Substitutions in a nanobody against a carrier domain-containing protein

The target was a carrier domain-containing protein from Actinomycetes.

Target sequence: MTTQTREDISSELLTFIRESFLAGDPEGELDADTPLLELGILNSLNTATLIAHLGERFGVHVPLMDVTATTFKSVRTLSEIVHESLSRK

Starting nanobody sequence: EVQLVESGGRLVRTGGSLRLSCAASGYTSSIIAMGWFRQAPGKEREVVAAIRWKSGRTWYADSVKGRFTISRDNAKNTVYLQMNSLKPEDTAVYYCARSDRYSLVIYPEGIYAYWGQGTQVTVSS

Predicted complex (target, then binder):
């Protein structure tokens, strides 16, 4: 498995969230620091969809109970978690 | 807690101008949009103008286009409404509102979670 950079992971996650949850984000609200939980971009359904995507795309499995306001706060924090998980392999 | 404080409402003559301001306090959530709404006696509250906080893109009700201008000062978390060519039908309590939830459109009242107390604008004949 090829280890992606954190920035590569961030770009992929931004694209996924933009296309899957925000109808392409035509007003440009999403960036790496956008607070996903506070703005309601992530809710229970969207979070489950994102977790499934992490497993499918990156082989990273996040139990729902490990989802916190810190870990899923933004694409930046999420990409760091994914990158660290991949680096341990 | 988020607090919104409107100011600037008063009595003006038809054809006059007035500028409303609204300062948001109670820190640190991202602002998606701020808007001005109004409620005339016996009528439902209606959207007047709204502005996307990040981009500055604006939206106006047809009844005020060309007469009213919404603007913001990101550094002060303050939104303004410049009202020109005022008419008696503009008489209402004007409310400032804030949304910090993602939305594709910013004019529906339902996306706004935080509201000011309102400021009275009266336009006399």
């Amino acid at each position: 498995m090829t280890t992606q950079t954190r920035e590569d992971i961030s770009s992929e996650l931004l694209t996924f969230i933009r296309e899957s949850f925000l109808a392409g984000d035509p007003e440009g609200e999403l960036d790496a620091d956008t607070p996903l939980l506070e703005l309601g971009i992530l809710n229970s359904l969207n979070t489950a969809t994102l977790i499934a995507h992490l497993g499918e795309r990156f082989g990273v499995h996040v139990p729902l109970m490990d989802v916190t306001a810190t870990t899923f706060k933004s694409v930046r924090t999420l990409s760091e978690i994914v990158h660290e998980s991949l680096s341990r392999k | 807690e988020v607090q919104l404080v409107e100011s600037g409402g008063r009595l003006v003559r038809t054809g006059g101008s007035l500028r409303l301001s609204c300062a948001a306090s109670g820190y640190t959530s991202s602002i998606i949009a701020m808007g001005w709404f109004r409620q005339a006696p016996g009528k439902e509250r209606e959207v007047v103008a709204a502005i996307r906080w990040k981009s500055g893109r604006t939206w106006y009700a047809d009844s005020v286009k060309g007469r009213f201008t919404i603007s913001r000062d990101n550094a002060k978390n303050t939104v303004y409404l410049q009202m020109n060519s005022l008419k008696p039908e503009d008489t209402a309590v004007y409310y400032c509102a804030r949304s910090d939830r993602y939305s594709l459109v910013i004019y529906p009242e339902g996306i706004y979670a935080y509201w000011g107390q309102g400021t009275q604008v009266t336009v006399s004949s």

All structures and binding outcomes described here were computed, not measured in experiments.

Trial 1. Binder arginine 101 in CDR3 (numbering runs sequentially along each chain) was changed to tryptophan. The arginine had only grazed target Glu38, Leu39 and Gly40. When the substitution was introduced, predicted binding was weakened, so the starting design remained the parent sequence. The variant could not be placed reliably on the target, but the loss of a positive charge near Glu38 may have mattered.

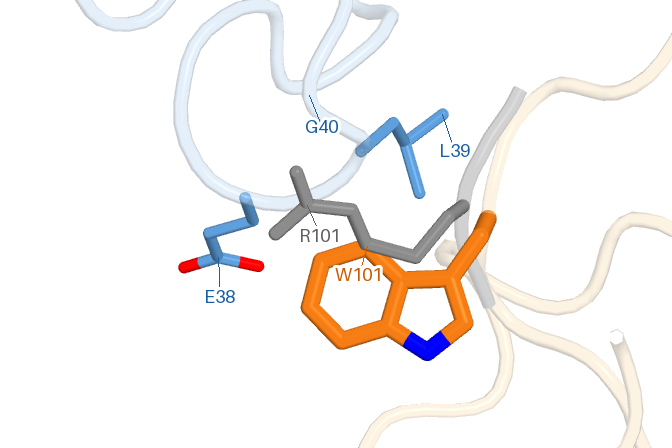
Arginine 101 (gray) to tryptophan (orange), with target Glu38, Leu39 and Gly40 in blue. The close-ups each come from a single predicted structure, whose polar contacts are dashed; the description keeps to bonds found in a majority of the models.

Trial 2. In CDR1, isoleucine 32, which lay against target Glu29 and Leu39, was changed to arginine. The prediction pointed to a large loss in affinity, and isoleucine was kept. No dependable binding geometry emerged. A long, charged side chain probably suited the nonpolar Leu39 poorly, even with a glutamate nearby.

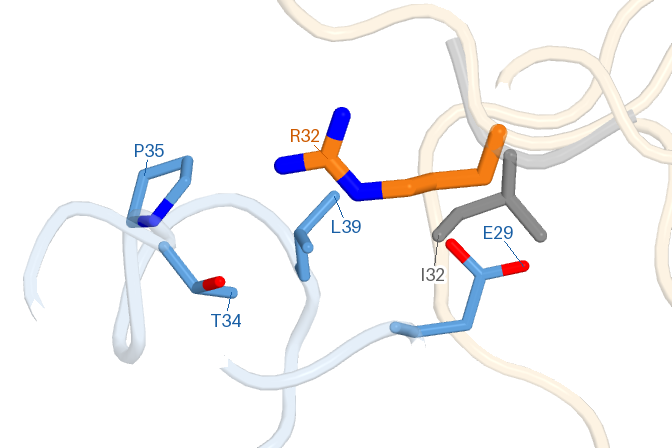
Isoleucine 32 to arginine, overlaid on the parent pose, with target Glu29, Thr34, Pro35 and Leu39.

Trial 3. Arginine 101, at the fringe of target Glu38, Leu39 and Gly40, was changed to serine. According to the prediction, this made the binder far worse at holding the target, and the substitution was dropped. The new contacts were uncertain, but a short hydroxyl side chain apparently could not replace arginine's reach and charge.

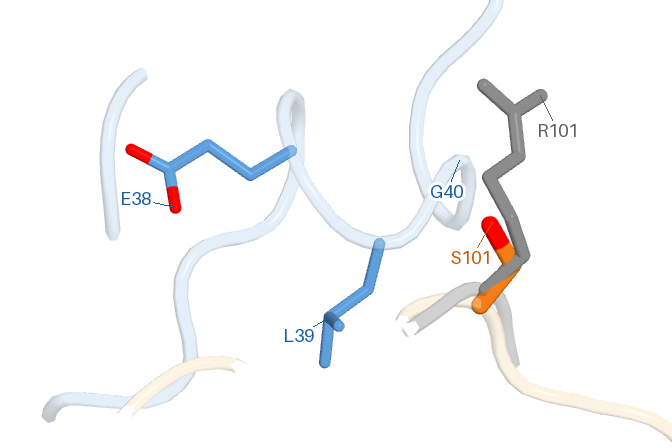
Arginine 101 to serine, overlaid on the parent pose, with target Glu38, Leu39 and Gly40.

Trial 4. Changing arginine 101 to glycine removed the side chain that skirted those same target residues. Engagement was expected to be severely impaired, and the parent sequence stood. No reliable complex was obtained. Besides removing the charge, glycine may have made CDR3 more flexible.

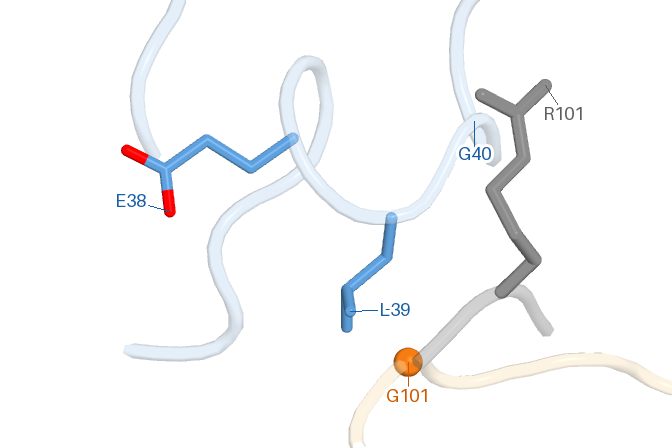
Arginine 101 to glycine, with target Glu38, Leu39 and Gly40.

Trial 5. In CDR3, tyrosine 102 was changed to leucine. The tyrosine had nestled among target Leu22, Asp25, Glu29 and Ile41, hydrogen bonding to Asp25 and the Leu22 backbone, while its own backbone bonded to that of target Leu39. When leucine was introduced, predicted binding was greatly weakened, and tyrosine stayed. The variant's placement was unresolved. Leucine offered neither a flat ring nor a hydroxyl, and this partly polar site probably needed at least one.

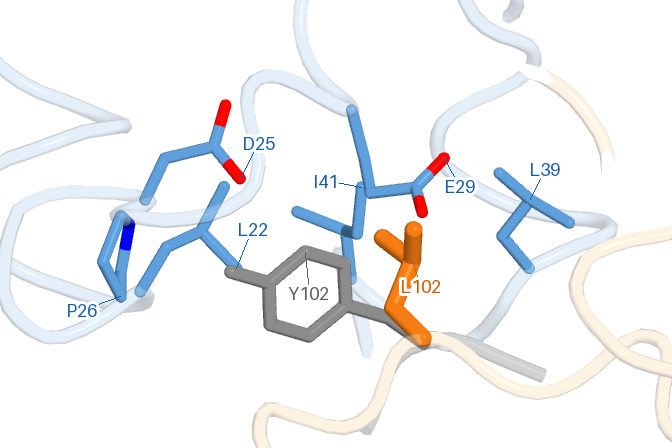
Tyrosine 102 to leucine, overlaid on the parent pose, with target Leu22, Asp25, Glu29 and Ile41.

Trial 6. Arginine 101, lightly touching target Glu38, Leu39 and Gly40, was changed to valine. The computed result suggested a steep loss in affinity, and valine was set aside. Although no trustworthy structure showed why, this was another uncharged replacement, consistent with arginine being attracted to the acidic target surface.

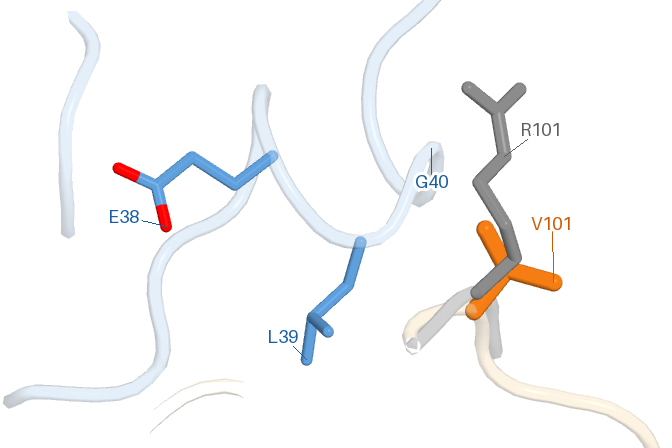
Arginine 101 to valine, overlaid on the parent pose, with target Glu38, Leu39 and Gly40.

Trial 7. In CDR2, arginine 52 was changed to lysine. The arginine had rested against target Glu27 and formed salt bridges with both Glu27 and Glu29. According to the prediction, lysine made the binder much worse at holding the target, so arginine was retained. The new contacts could not be assigned. Since the charge was conserved, arginine's broad guanidinium group was probably needed to span the two carboxylates.

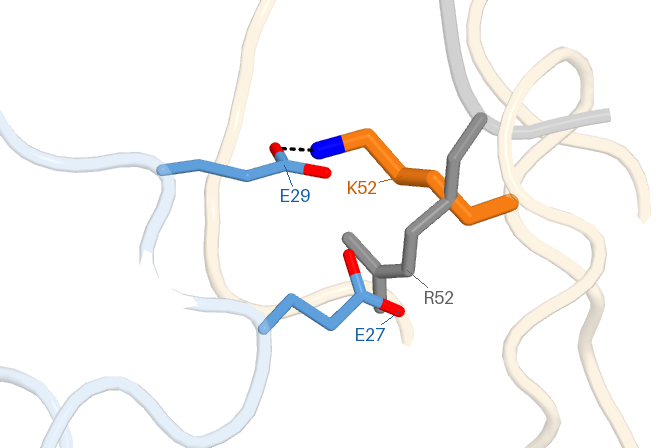
Arginine 52 to lysine, with target Glu27 and Glu29.

Trial 8. In CDR1, serine 30, which sat against target Pro35 and Leu39, was changed to threonine. With this substitution, engagement was expected to be enhanced, and Thr30 entered the parent sequence. Threonine kept the Leu39 contact but not that with Pro35, and binder Ile32 ceased to lean on target Glu29. The added methyl group may have fitted Leu39 better, although the contacts alone did not explain the gain.

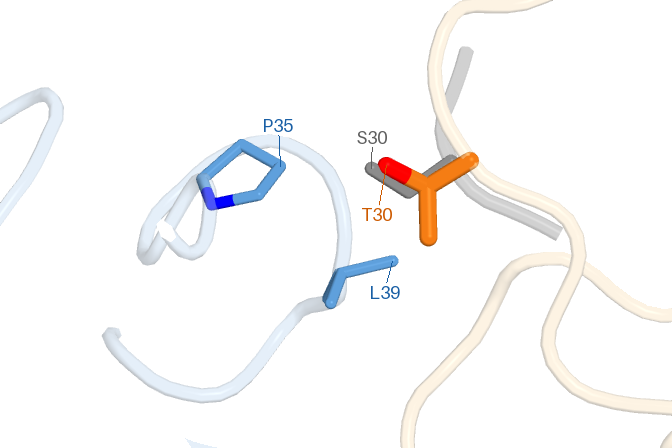
Serine 30 to threonine, with target Pro35 and Leu39.

Trial 9. In CDR2, lysine 54 was changed to threonine. The lysine had formed a salt bridge with target Asp31 and a hydrogen bond to the backbone of target Gly28. When threonine was introduced into the parent sequence, modelled binding was sharply weakened, and lysine stayed. No clear binding mode emerged, but a short, neutral side chain presumably could sustain neither interaction.

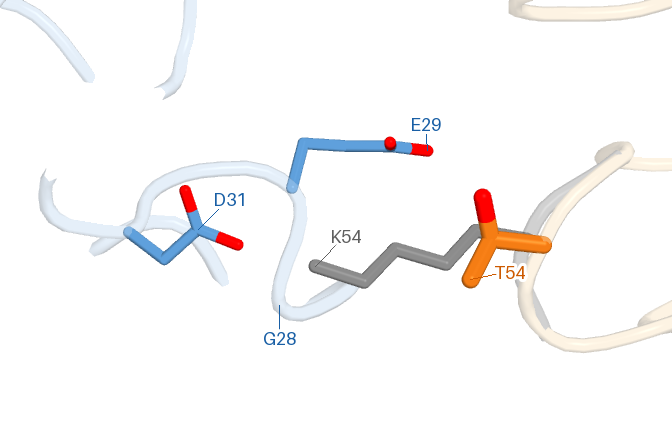
Lysine 54 to threonine, overlaid on the parent pose, with target Gly28, Glu29 and Asp31.

Trial 10. Changing tyrosine 102 to phenylalanine kept the ring that lay among target Leu22, Asp25, Glu29 and Ile41 but removed its hydroxyl. The prediction indicated a large loss in affinity, and the substitution was discarded. Although the variant's geometry was uncertain, so small a change implicated the hydrogen bond to Asp25.

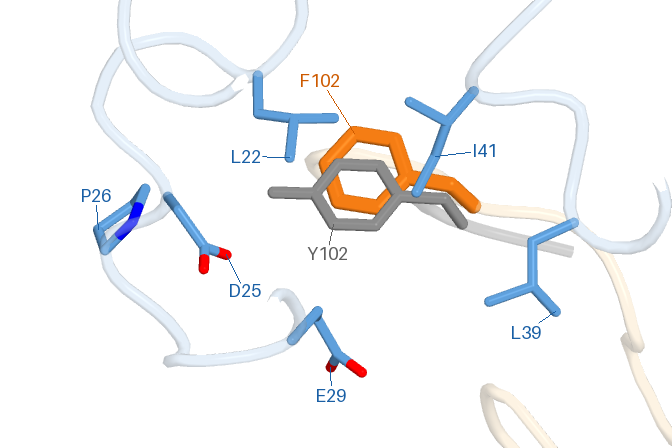
Tyrosine 102 to phenylalanine, with target Leu22, Asp25, Glu29 and Ile41.

Trial 11. In CDR1, serine 29, which scarcely reached target Glu38, was changed to leucine. According to the prediction, this made the binder better at holding the target, and Leu29 was carried forward alongside Thr30. The leucine settled against Glu38. A glutamate has nonpolar methylene groups behind its charged tip, and the larger side chain may have covered them.

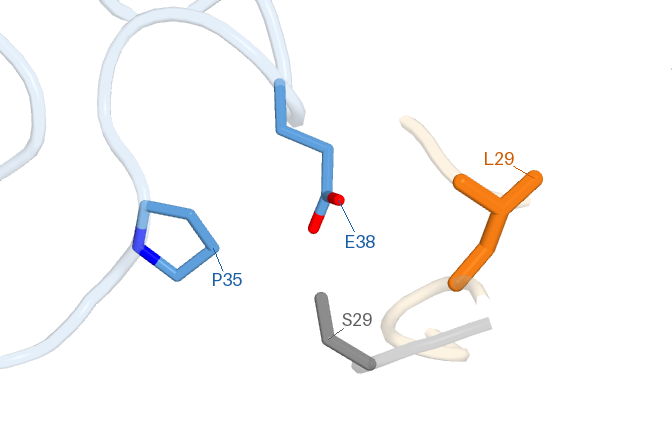
Serine 29 to leucine, with target Pro35 and Glu38.

Trial 12. In CDR3, serine 99, which had no persistent contact with the target, was changed to leucine. Once the binder took on this substitution, its predicted engagement was enhanced, and Leu99 joined the parent sequence. Leucine made no lasting target contact either, but binder Arg101 now rested against target Leu39. The benefit was probably indirect, perhaps through support of the CDR3 conformation.

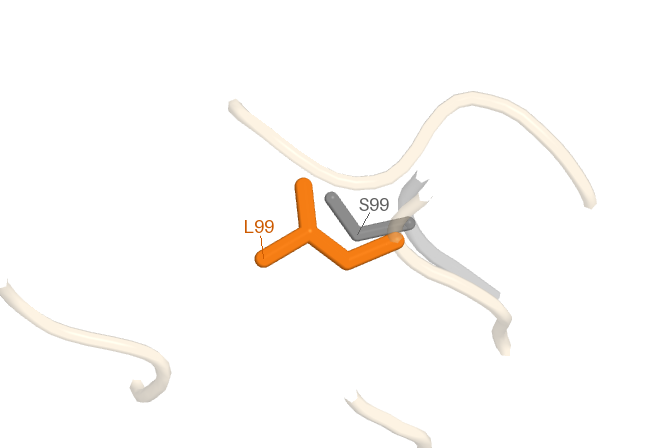
Serine 99 to leucine, with no target residue close enough to be drawn.

Trial 13. In CDR3, leucine 104, which lay on target Ala23 and Pro26, was changed to arginine. When this was introduced, predicted binding was left essentially unchanged, and leucine was kept. Arginine touched the same residues, probably through its aliphatic stem. Elsewhere, binder Tyr27 and Thr30 came to lie against target Glu38, Tyr27 also forming a hydrogen bond, without evident net benefit.

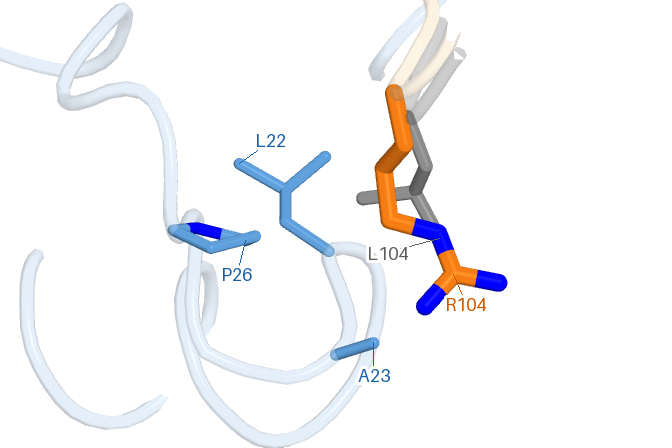
Leucine 104 to arginine, with target Leu22, Ala23 and Pro26.

Trial 14. Tyrosine 102, still hydrogen bonded to target Asp25 and the Leu39 backbone, was changed to valine. The computed outcome was a heavy loss in affinity, and the parent sequence stood. The variant had no well-defined position on the target. Valine was probably too short to fill the site, and its side chain could not bond to Asp25.

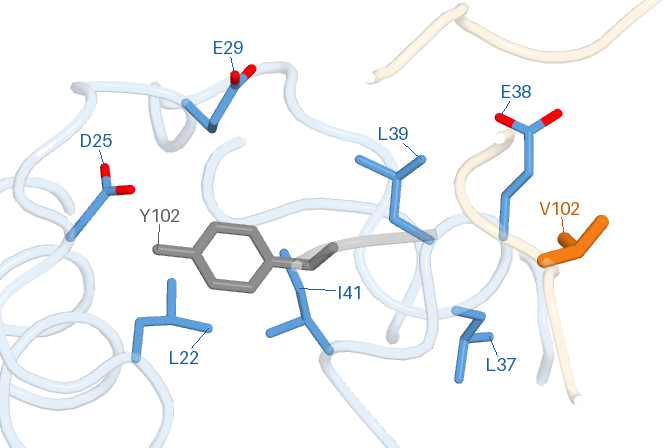
Tyrosine 102 to valine, overlaid on the parent pose, with target Leu22, Asp25, Leu39 and Ile41.

Trial 15. Tyrosine 102, with the same contacts, was changed to threonine, which also carries a hydroxyl. According to the prediction, the binder became far worse at holding the target, and threonine was not adopted. No convincing complex resulted. A hydroxyl so near the backbone presumably could not reach target Asp25.

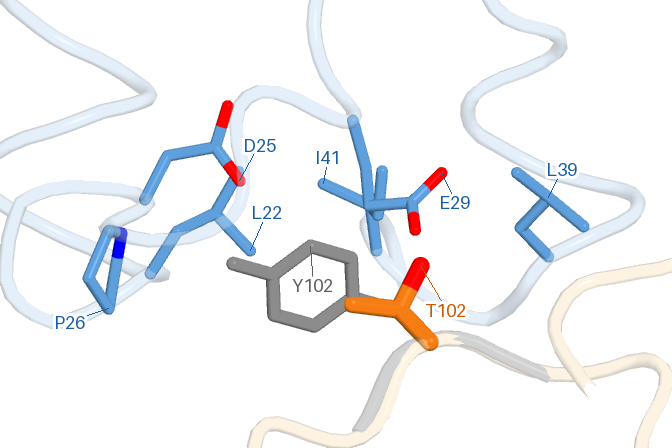
Tyrosine 102 to threonine, overlaid on the parent pose, with target Leu22, Asp25, Glu29 and Ile41.

Trial 16. Arginine 101, by now seated against target Leu39, was changed to phenylalanine. Engagement was expected to be strongly impaired, and arginine stayed. The binder shifted on the target, and Phe101 found no consistent partner. As with tryptophan, aromatic bulk apparently could not stand in for a flexible, positively charged side chain.

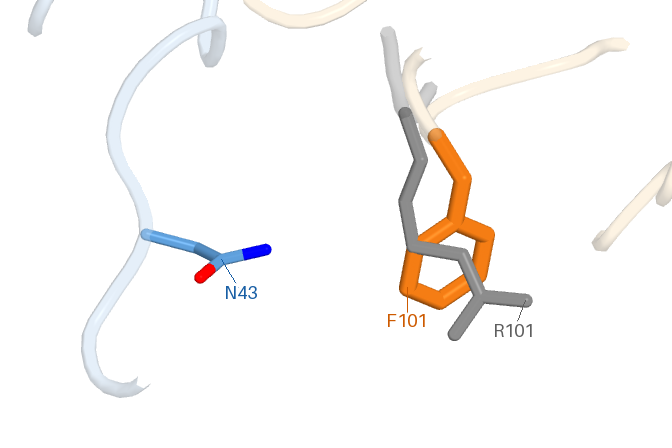
Arginine 101 to phenylalanine, with the parent overlaid on the variant's pose and target Asn43 drawn.

Trial 17. Changing tyrosine 102 to serine removed the ring from among target Leu22, Asp25, Glu29 and Ile41. When serine was introduced, predicted binding was greatly weakened, and tyrosine was retained. The bound arrangement was uncertain, but together with the phenylalanine and threonine results, this suggested that the site required both the hydroxyl and the ring that positioned it.

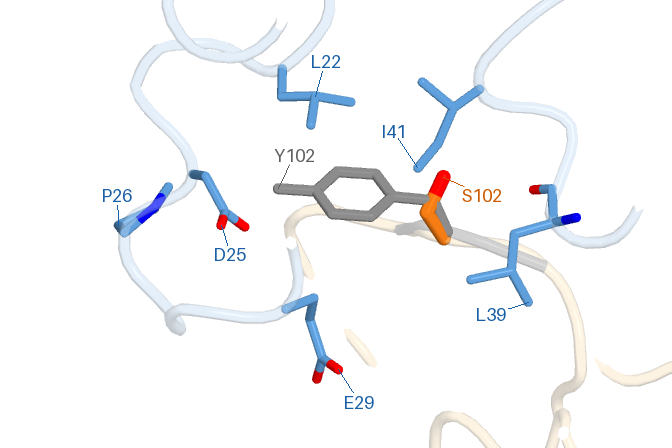
Tyrosine 102 to serine, overlaid on the parent pose, with target Leu22, Asp25, Glu29 and Ile41.

Trial 18. In CDR2, arginine 57, which lay against target Glu27 and formed a salt bridge with it, was changed to serine. The prediction suggested no real difference in affinity, and the parent sequence was kept. Binder Ser57 and Ser55 both gained hydrogen bonds to Glu27, and binder Lys54 settled against target Glu29. These contacts may have offset the lost salt bridge.

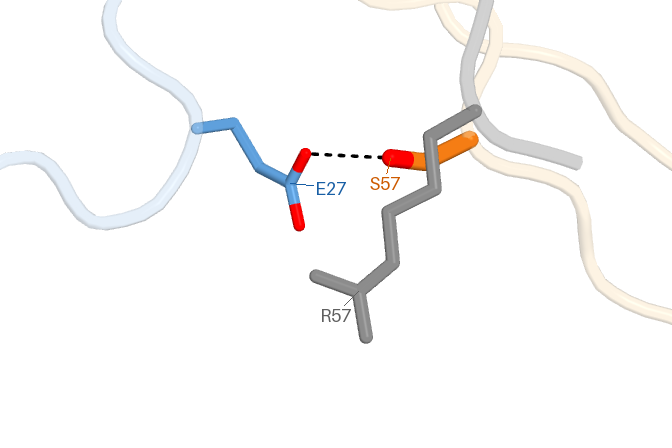
Arginine 57 to serine, with target Glu27.

The best design combined serine 29 to leucine, serine 30 to threonine and serine 99 to leucine. It was predicted to bind far better than the start, with moderate confidence in its modelled interface.

Final sequence: EVQLVESGGRLVRTGGSLRLSCAASGYTLTIIAMGWFRQAPGKEREVVAAIRWKSGRTWYADSVKGRFTISRDNAKNTVYLQMNSLKPEDTAVYYCARLDRYSLVIYPEGIYAYWGQGTQVTVSS

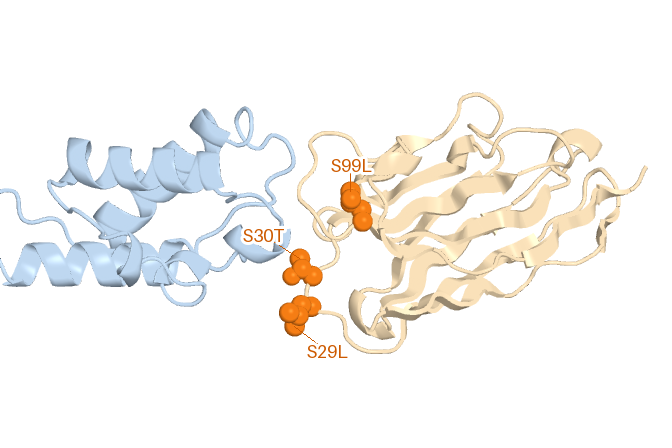
The final complex, with the target pale blue, the binder pale orange and side chains that differ from the start as orange spheres.

The predictions favored a binder that met this target's acidic loops with well-placed positive charges and a tyrosine. On the binder, Tyr102 appeared to need both its ring and its hydroxyl, Arg52 bridged target Glu27 and Glu29, and Lys54 paired with target Asp31. Binder Arg101 was preferred to every replacement tried, despite its modest contacts.

Beside the helical target residues Glu38 and Leu39, the predictions favored leucine at binder position 29, threonine at 30 and isoleucine at 32, with leucine at 99 probably helping indirectly. Binder positions 57 and 104 were more tolerant, accepting serine and arginine respectively without predicted gain. The changes to avoid were replacing Tyr102, removing the charge at 54 or 101, and placing arginine at 32. Even the conservative exchanges of arginine 52 to lysine and tyrosine 102 to phenylalanine carried large predicted costs.